The binder covered a patch of the DUF2087 domain-containing protein from Amycolatopsis where a helical surface, rich in basic side chains, met neighboring strands and loops bearing hydrophobic and acidic ones. The binder was a nanobody of 118 residues, with three complementarity-determining regions (CDRs) on a supporting framework. All structures and binding effects described here were computed, and none was measured.

Target sequence: MASPEALVSALADPERLMLFARICTSPDGLPIAEDRHTAKLAMRLVSAGIVTVDGDRYRAVPQAFRDSLAKPANDPLEALFSRGRLTAIPRPGKLRQALLVKLAEQFEPGRVYTEPEVRAKLAAIYEDHAALRRYLVDAGLLQRSNDGRAYGRPAEARSGLETDGRRTHV

Starting nanobody: QVQLQESGGGLVQPGGSLRLSCIASGRSIDSMNWGWFRQVPGKERTFVSGIVSNRGATYYVNSVKGRFTISRDRAKNTVYLQMNSLKPEDTAVYYCAALDWDDDEEYWGQGTQVTVSS

Co-folded model of the target and the binder:
Amino acid sequence: MASPEALVSALADPERLMLFARICTSPDGLPIAEDRHTAKLAMRLVSAGIVTVDGDRYRAVPQAFRDSLAKPANDPLEALFSRGRLTAIPRPGKLRQALLVKLAEQFEPGRVYTEPEVRAKLAAIYEDHAALRRYLVDAGLLQRSNDGRAYGRPAEARSGLETDGRRTHV
Amino acid sequence: QVQLQESGGGLVQPGGSLRLSCIASGRSIDSMNWGWFRQVPGKERTFVSGIVSNRGATYYVNSVKGRFTISRDRAKNTVYLQMNSLKPEDTAVYYCAALDWDDDEEYWGQGTQVTVSS
Repeated sequence: MASPEALVSALADPERLMLFARICTSPDGLPIAEDRHTAKLAMRLVSAGIVTVDGDRYRAVPQAFRDSLAKPANDPLEALFSRGRLTAIPRPGKLRQALLVKLAEQFEPGRVYTEPEVRAKLAAIYEDHAALRRYLVDAGLLQRSNDGRAYGRPAEARSGLETDGRRTHV
Repeated sequence: QVQLQESGGGLVQPGGSLRLSCIASGRSIDSMNWGWFRQVPGKERTFVSGIVSNRGATYYVNSVKGRFTISRDRAKNTVYLQMNSLKPEDTAVYYCAALDWDDDEEYWGQGTQVTVSS
């Protein structure tokens, strides 16, 4: 099933767009042409999935557009980033949780981090790094020591447990 | 860069059969769309049959439908055209062509002559 971007790319040429329009307006289907140029244009439309071959005719597949909107062709999580930086924190829900899990992967399991180290990693991603740190701790994806000087990632995803150990790094 | 080599043409009587082969080098046949075209002297190349690799869709112009079959062998990086029930009007030079999915680059073989004559 093609992504919305693949469908747009297939129609982003004026001649392919016009051929698709001719196919759409041919109630019995458009005969497969022997013309070399038309055959090339049509192959691209068939590859995108918006045209199919039925016997010796091309037919439009308008359902492909509806299907592309239901398909998770783009990773919604990757859409939150521009040039490696987070553009916005989504509202509470599944997408925010997925974001926080991805961000927690920045931290090595078993390693202890200082607050400045945590700040530096998160500030590289988003301007409001303190909010990200707070959300990571609240979700149990980053654990804060009792004295607040150390942070660590639990081995399992989502842990509400606080570490009882102290490790002091600058 | 893609290089294509056709083979399998020849002289055959009406009603006979031939199988054309197109061996590709330089790129996997799964990464492109394929077509067979034919040319009668003094005329332009015309489309015969095509295969859209990512869909597995095959299609044919009306004049050859039911008689010709396009296929491929991924292990040999080869595209075939099985031609049955050949007619004198099928006489032509047959070319295979490869089209890149992402741009409109066309790659062509040198052609193979098919002659259908009694």

Residues are numbered sequentially along each chain, not by an antibody scheme. In the starting model, the nanobody's Phe47 lay against target Ile32, Glu34, Ala39 and Met43, while its Phe37 and Trp108 met target Arg36. CDR2 covered the area around target Val46, Ser47 and Val53, and CDR3 reached target Arg36 and Lys40. This design served as the first lead.

## Trial 1: position 99

The predicted outcome of changing leucine 99 to tyrosine was improved engagement of the target. In this CDR3 position, leucine had rested on target Lys40, whereas tyrosine reached both Lys40 and Met43. An aromatic ring offers a broad face to such long, flexible side chains, which may have helped, although nearby contacts also changed: target Met43 gained the binder's Asn33 as a neighbor and lost its Phe47. The variant became the current lead.

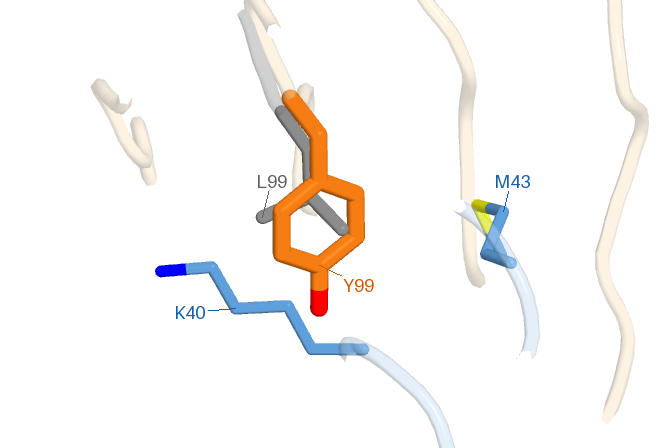
Leucine 99 to tyrosine beside target Lys40 and Met43, with the old side chain gray, the new one orange and target residues blue. In every panel, a dashed line is a polar contact in that particular model; the text goes by what most predictions agree on, which may be fewer bonds.

## Trial 2: position 55

Changing arginine 55 to leucine gave a regression from the current lead in modelled binding. This CDR2 arginine had formed hydrogen bonds to the backbone of target Ser47 and Ala48. Leucine, whose side chain cannot donate a hydrogen bond, only grazed target Val46 and Ser47. Losing those bonds with nothing in return probably accounted for the decline, and arginine was kept.

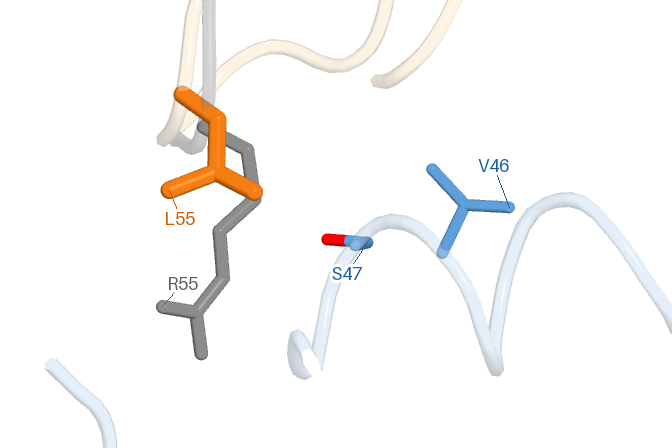
Arginine 55 to leucine near target Val46 and Ser47, with the old binder laid onto the new pose.

## Trial 3: positions 99, 101 and 106

This trial combined tyrosine 99 to leucine, tryptophan 101 to valine and glutamate 106 to aspartate. Relative to the current lead, predicted affinity was lowered. Within CDR3, Leu99 still touched target Lys40 and Met43, and Asp106 preserved the salt bridges to target Arg36 and Lys40. Trp101, however, had spread across target Lys40, Met43 and Arg44, while valine offered only a backbone hydrogen bond to Arg44. Hydrogen bonds from the binder's Asn54 and Arg55 also disappeared. No single substitution could be blamed, and all three were dropped.

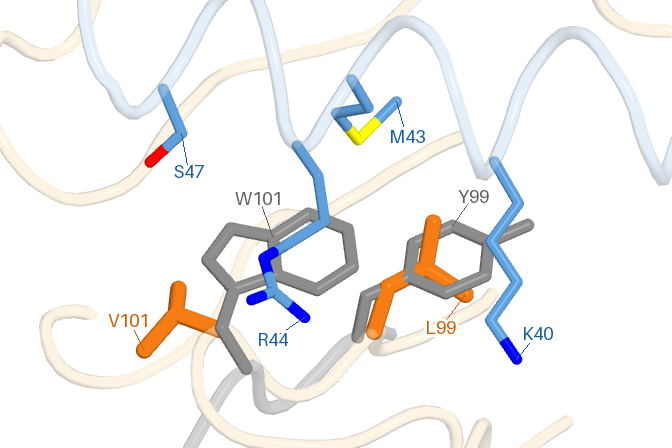
Tryptophan 101 to valine and tyrosine 99 to leucine, with target Lys40, Met43, Arg44 and Ser47.

## Trial 4: position 101

For the tryptophan 101 to aspartate variant, computed affinity rose above that of the current lead. Aspartate gave up the ring's contacts with target Lys40 and Met43, but stayed against Arg44, formed a salt bridge with it and hydrogen-bonded to Ser47. Elsewhere, the binder's Asp104 gained a salt bridge to target Arg16. A small acidic residue plausibly suited this basic surface well enough to offset hydrogen bonds lost from the binder's Asn54 and Arg55. Asp101 joined Tyr99 in the current lead.

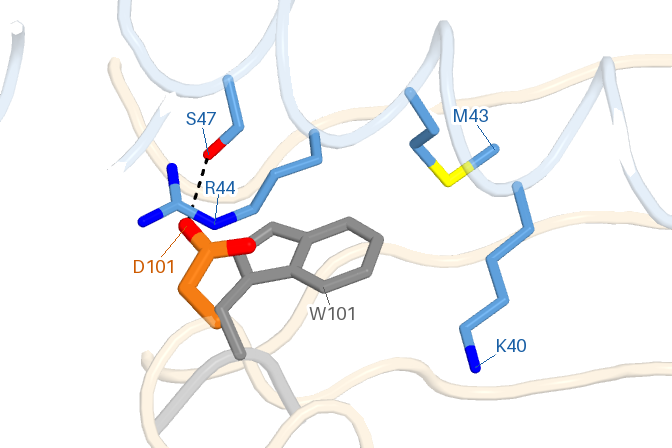
Tryptophan 101 to aspartate, with target Lys40, Met43, Arg44 and Ser47.

## Trial 5: positions 55, 59 and 99

Taken together, arginine 55 to tyrosine, tyrosine 59 to isoleucine and tyrosine 99 to arginine left predicted binding essentially unaffected. Arg55 had by now only brushed target Gly49, so little was surrendered when tyrosine found no lasting partner. In CDR2, Tyr59 had rested on target Val53, while isoleucine also reached Ile32, Met43 and Tyr58. Arg99 lost contact with target Met43 and placed a positive charge beside Lys40. Wider packing and charge repulsion may have cancelled. The current lead was retained.

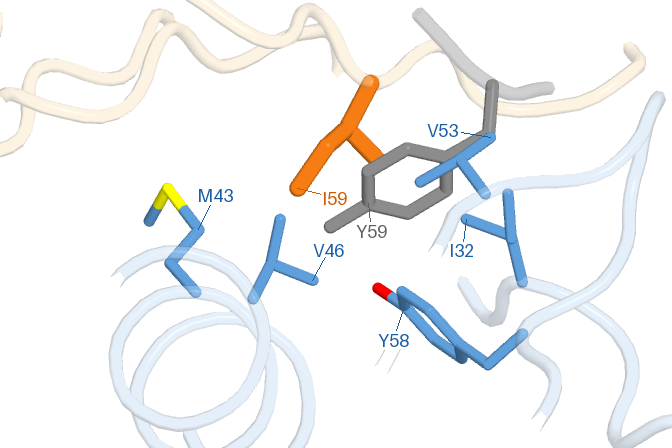
Tyrosine 59 to isoleucine, with target Ile32, Met43, Val46, Val53 and Tyr58.

## Trial 6: positions 34, 57 and 59

The modelled outcome of tryptophan 34 to phenylalanine, alanine 57 to leucine and tyrosine 59 to leucine was an improvement in binding. Position 34, in CDR1, scarcely reached target Met43 with either ring. In CDR2, Ala57 had made no consistent contact, but leucine extended to target Val46, and Leu59 added target Tyr58 to the existing contact with Val53. The binder's Val52 also met target Met43, and its Asn54 regained a hydrogen bond to target Ser47.

Fuller coverage of the hydrophobic patch was a reasonable explanation, though no substitution was tested alone. All three entered the current lead, in which Arg55 lay against target Val46 and again bonded to the backbone of Ser47 and Ala48.

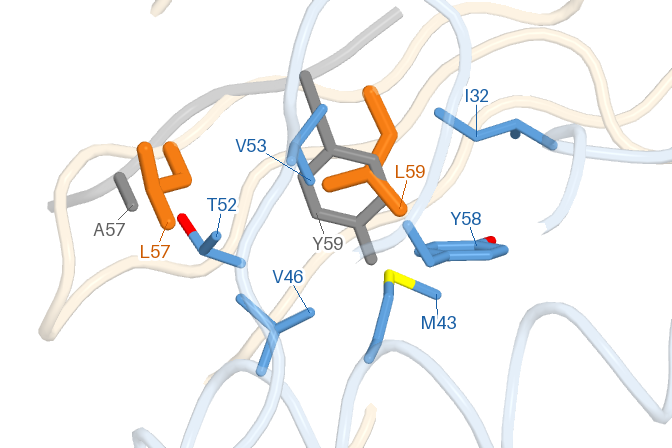
Tyrosine 59 to leucine and alanine 57 to leucine, with target Ile32, Met43, Val46, Thr52, Val53 and Tyr58.

## Trial 7: position 50

Changing glycine 50 to aspartate produced a large regression in predicted binding. This CDR2 glycine had lain just within reach of target Met43. Aspartate pressed against the methionine, the nanobody shifted on the target, and contacts made by its Thr46, Val52 and Arg55 were lost, although others formed. Burying a carboxylate against a nonpolar side chain strips it of water without supplying a countercharge, and that cost, together with the added bulk, probably explained the result. Glycine was kept.

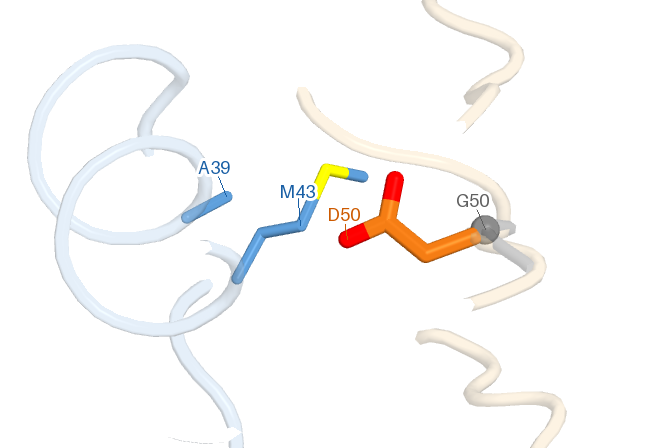
Glycine 50 to aspartate near target Ala39 and Met43, with the old binder superimposed on the new pose.

## Trial 8: position 106

The next substitution was glutamate 106 to leucine. Relative to the current lead, expected affinity was lowered. Leucine still leaned on target Lys40 but could not reproduce the glutamate's salt bridges to Arg36 and Lys40. Because the packing survived, the comparison suggested that the negative charge was what mattered here. Glu106 stayed.

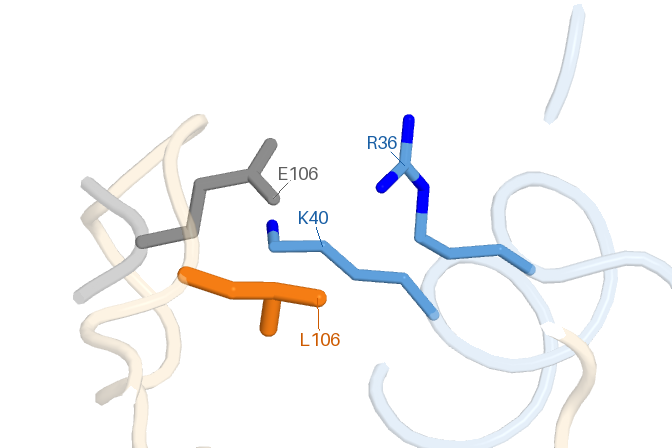
Glutamate 106 to leucine, with target Arg36 and Lys40.

## Trial 9: positions 52, 59 and 101

For the variant carrying valine 52 to proline, leucine 59 to phenylalanine and aspartate 101 to glycine, predicted affinity fell. Pro52, in CDR2, held on to target Val46 and Ser47 but lost Met43. Gly101 kept a backbone hydrogen bond to target Arg44, without the aspartate's packing on that residue or its bond to Ser47. Phe59 added contacts with target Ile32 and Met43, but these apparently did not repay the losses, which included hydrogen bonds from the binder's Asn54 and Arg55. The set was discarded.

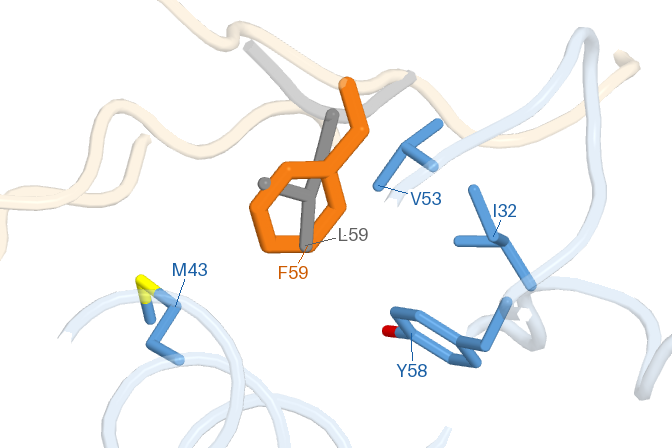
Leucine 59 to phenylalanine among target Ile32, Met43, Val53 and Tyr58, with the old binder laid onto the new pose.

## Trial 10: positions 59, 104 and 106

The net result of leucine 59 to isoleucine, aspartate 104 to glycine and glutamate 106 to leucine was poorer computed binding. Ile59 added a contact with target Ile32, and Gly104 made a backbone hydrogen bond to target Lys40. However, removing both acids cost CDR3 its salt bridges to target Arg16, Arg36 and Lys40. Leu106 had been unfavorable alone in trial 8 and was therefore a likely contributor. The current lead stood.

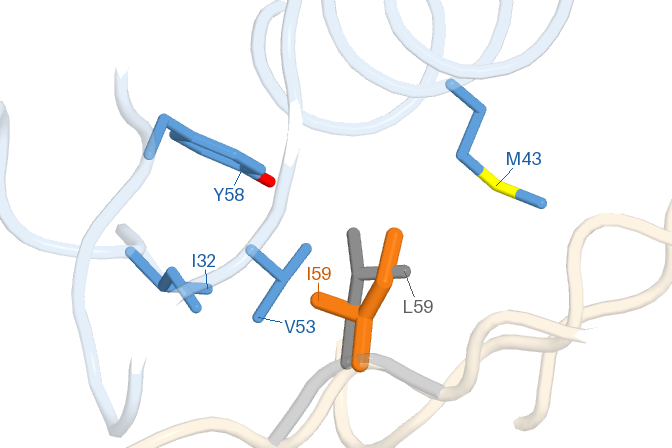
Leucine 59 to isoleucine, with target Ile32, Met43, Val53 and Tyr58.

## Trial 11: position 52

The predicted outcome of valine 52 to leucine was a loss in engagement. Valine had fitted against target Met43, Val46 and Ser47, whereas leucine touched only the first two. The binder's Asn54 and Arg55 also lost hydrogen bonds to target Ser47. Although both side chains are hydrophobic, leucine is longer and branches farther from the backbone, so it may have disturbed the seating of CDR2. Valine was retained.

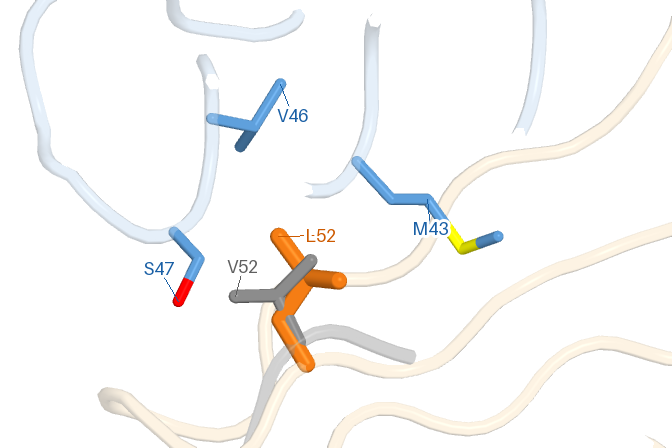
Valine 52 to leucine beside target Met43, Val46 and Ser47, with the old binder overlaid on the new pose.

## Trial 12: positions 50, 54 and 99

Glycine 50 to alanine, asparagine 54 to isoleucine and tyrosine 99 to serine together gave a regression in modelled binding. Ala50 made fuller contact with target Met43 than glycine had. Ile54, in CDR2, replaced the hydrogen bonds to target Ser47 with simple packing, and Ser99 no longer reached target Lys40 or Met43. Crowding, lost hydrogen bonds and lost packing could each have contributed. None of the substitutions was carried forward.

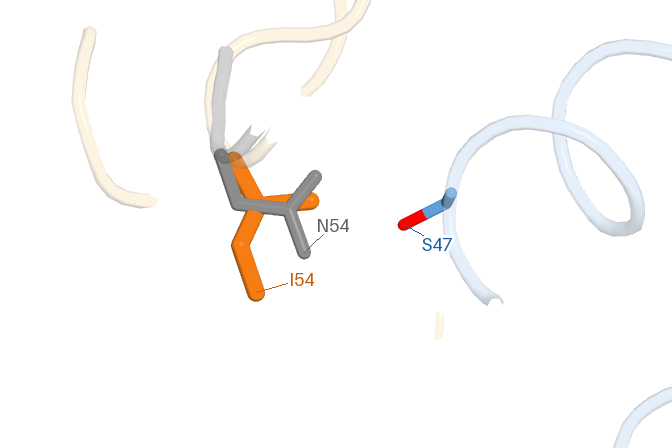
Asparagine 54 to isoleucine beside target Ser47, with the old binder laid onto the new pose.

## Trial 13: positions 54, 57 and 101

This trial joined asparagine 54 to arginine, leucine 57 to methionine and aspartate 101 to leucine. Predicted affinity was neither clearly raised nor lowered. Arg54 lost the hydrogen bonds to target Ser47, and Leu101 only skimmed target Arg44 and Ser47, to which aspartate had bonded. In exchange, Met57 reached beyond target Val46 to Thr52 and Val53, and the binder's Asn33 and Leu59 engaged target Met43. The new contacts may have balanced the missing polar ones. The current lead was unchanged.

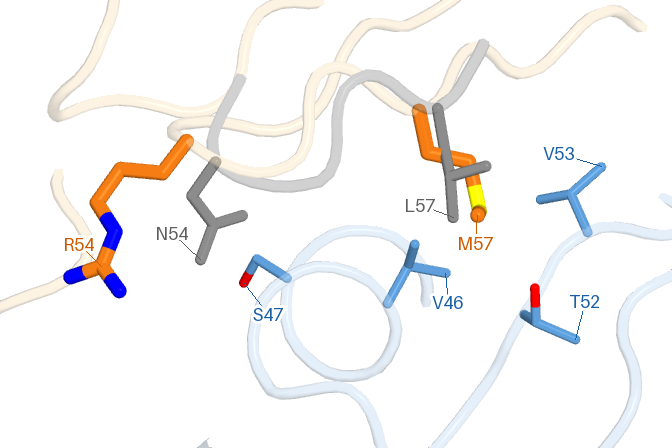
Leucine 57 to methionine and asparagine 54 to arginine, with target Val46, Ser47, Thr52 and Val53.

## Trial 14: position 33

For the asparagine 33 to threonine variant, computed affinity stayed about level. This CDR1 asparagine had made only glancing contact with target Met43 and Ser47, while threonine, which carries a methyl group, settled against Met43. Contacts elsewhere were both gained and lost, apparently with no net benefit. Asn33 was kept.

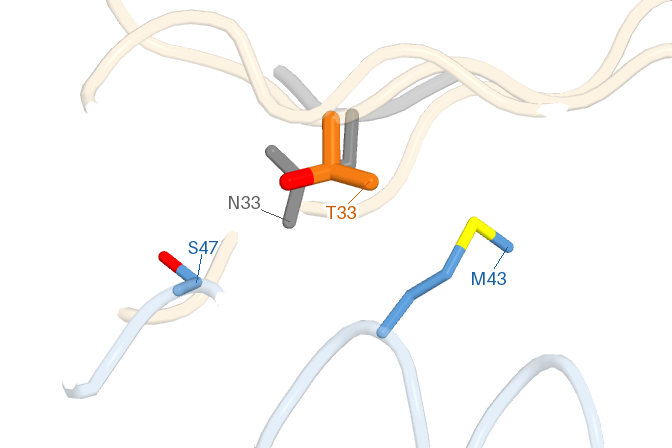
Asparagine 33 to threonine, with target Met43 and Ser47.

## Trial 15: position 104

On balance, aspartate 104 to glycine left predicted binding about the same. The salt bridge to target Arg16 disappeared, and a backbone hydrogen bond to target Lys40 appeared. Either the bridge was worth little or the new contacts made up for it. This result also pointed away from Gly104 as the cause of the decline in trial 10. The substitution was not adopted.

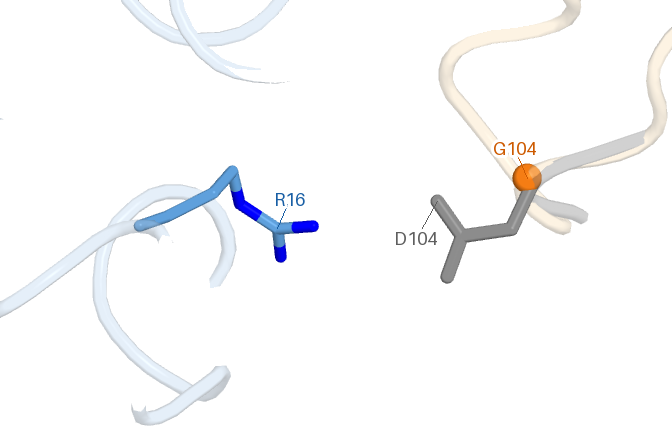
Aspartate 104 to glycine, with target Arg16.

## The resulting design

The best design was the one from trial 6, whose predicted binding was far better than that of the starting nanobody. It carried tryptophan 34 to phenylalanine, alanine 57 to leucine, tyrosine 59 to leucine, leucine 99 to tyrosine and tryptophan 101 to aspartate, and its interface was modelled with confidence.

Final nanobody: QVQLQESGGGLVQPGGSLRLSCIASGRSIDSMNFGWFRQVPGKERTFVSGIVSNRGLTLYVNSVKGRFTISRDRAKNTVYLQMNSLKPEDTAVYYCAAYDDDDDEEYWGQGTQVTVSS

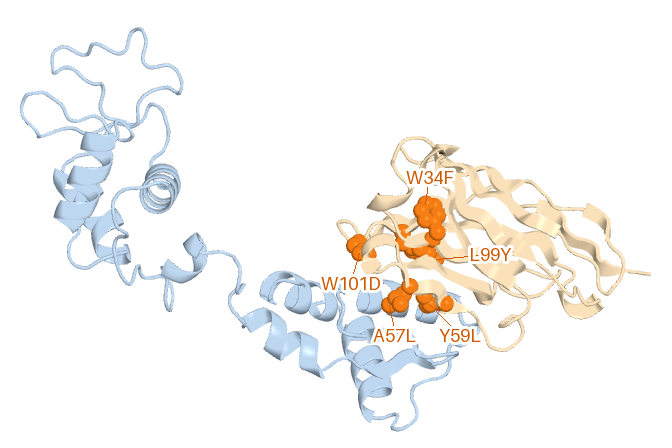
The whole final complex, with the target pale blue, the binder pale orange and the side chains that differ from the start as orange spheres.

Against the target's basic surface, the predictions favored an acidic residue at binder position 106, paired with target Arg36 and Lys40. They preferred tyrosine to leucine at 99, over target Lys40 and Met43, and aspartate to tryptophan at 101, beside target Arg44 and Ser47, although leucine at 101 was tolerated in one combination. The charge at binder position 104 was dispensable.

Across target Met43, Val46, Val53 and Tyr58, the predictions favored well-fitted aliphatic side chains in CDR2: valine at 52 and, on evidence from combined substitutions only, leucines at 57 and 59. The binder's Asn54 and Arg55 supplied hydrogen bonds around target Ser47, whose loss was tolerated only when other contacts appeared. Its framework residues Phe37, Phe47 and Trp108 covered the region of target Glu34 and Arg36 but were never varied.

The changes to avoid, by these predictions, were leucine in place of Val52, Arg55 or Glu106 and, above all, aspartate at binder position 50, where glycine left room for the target's Met43.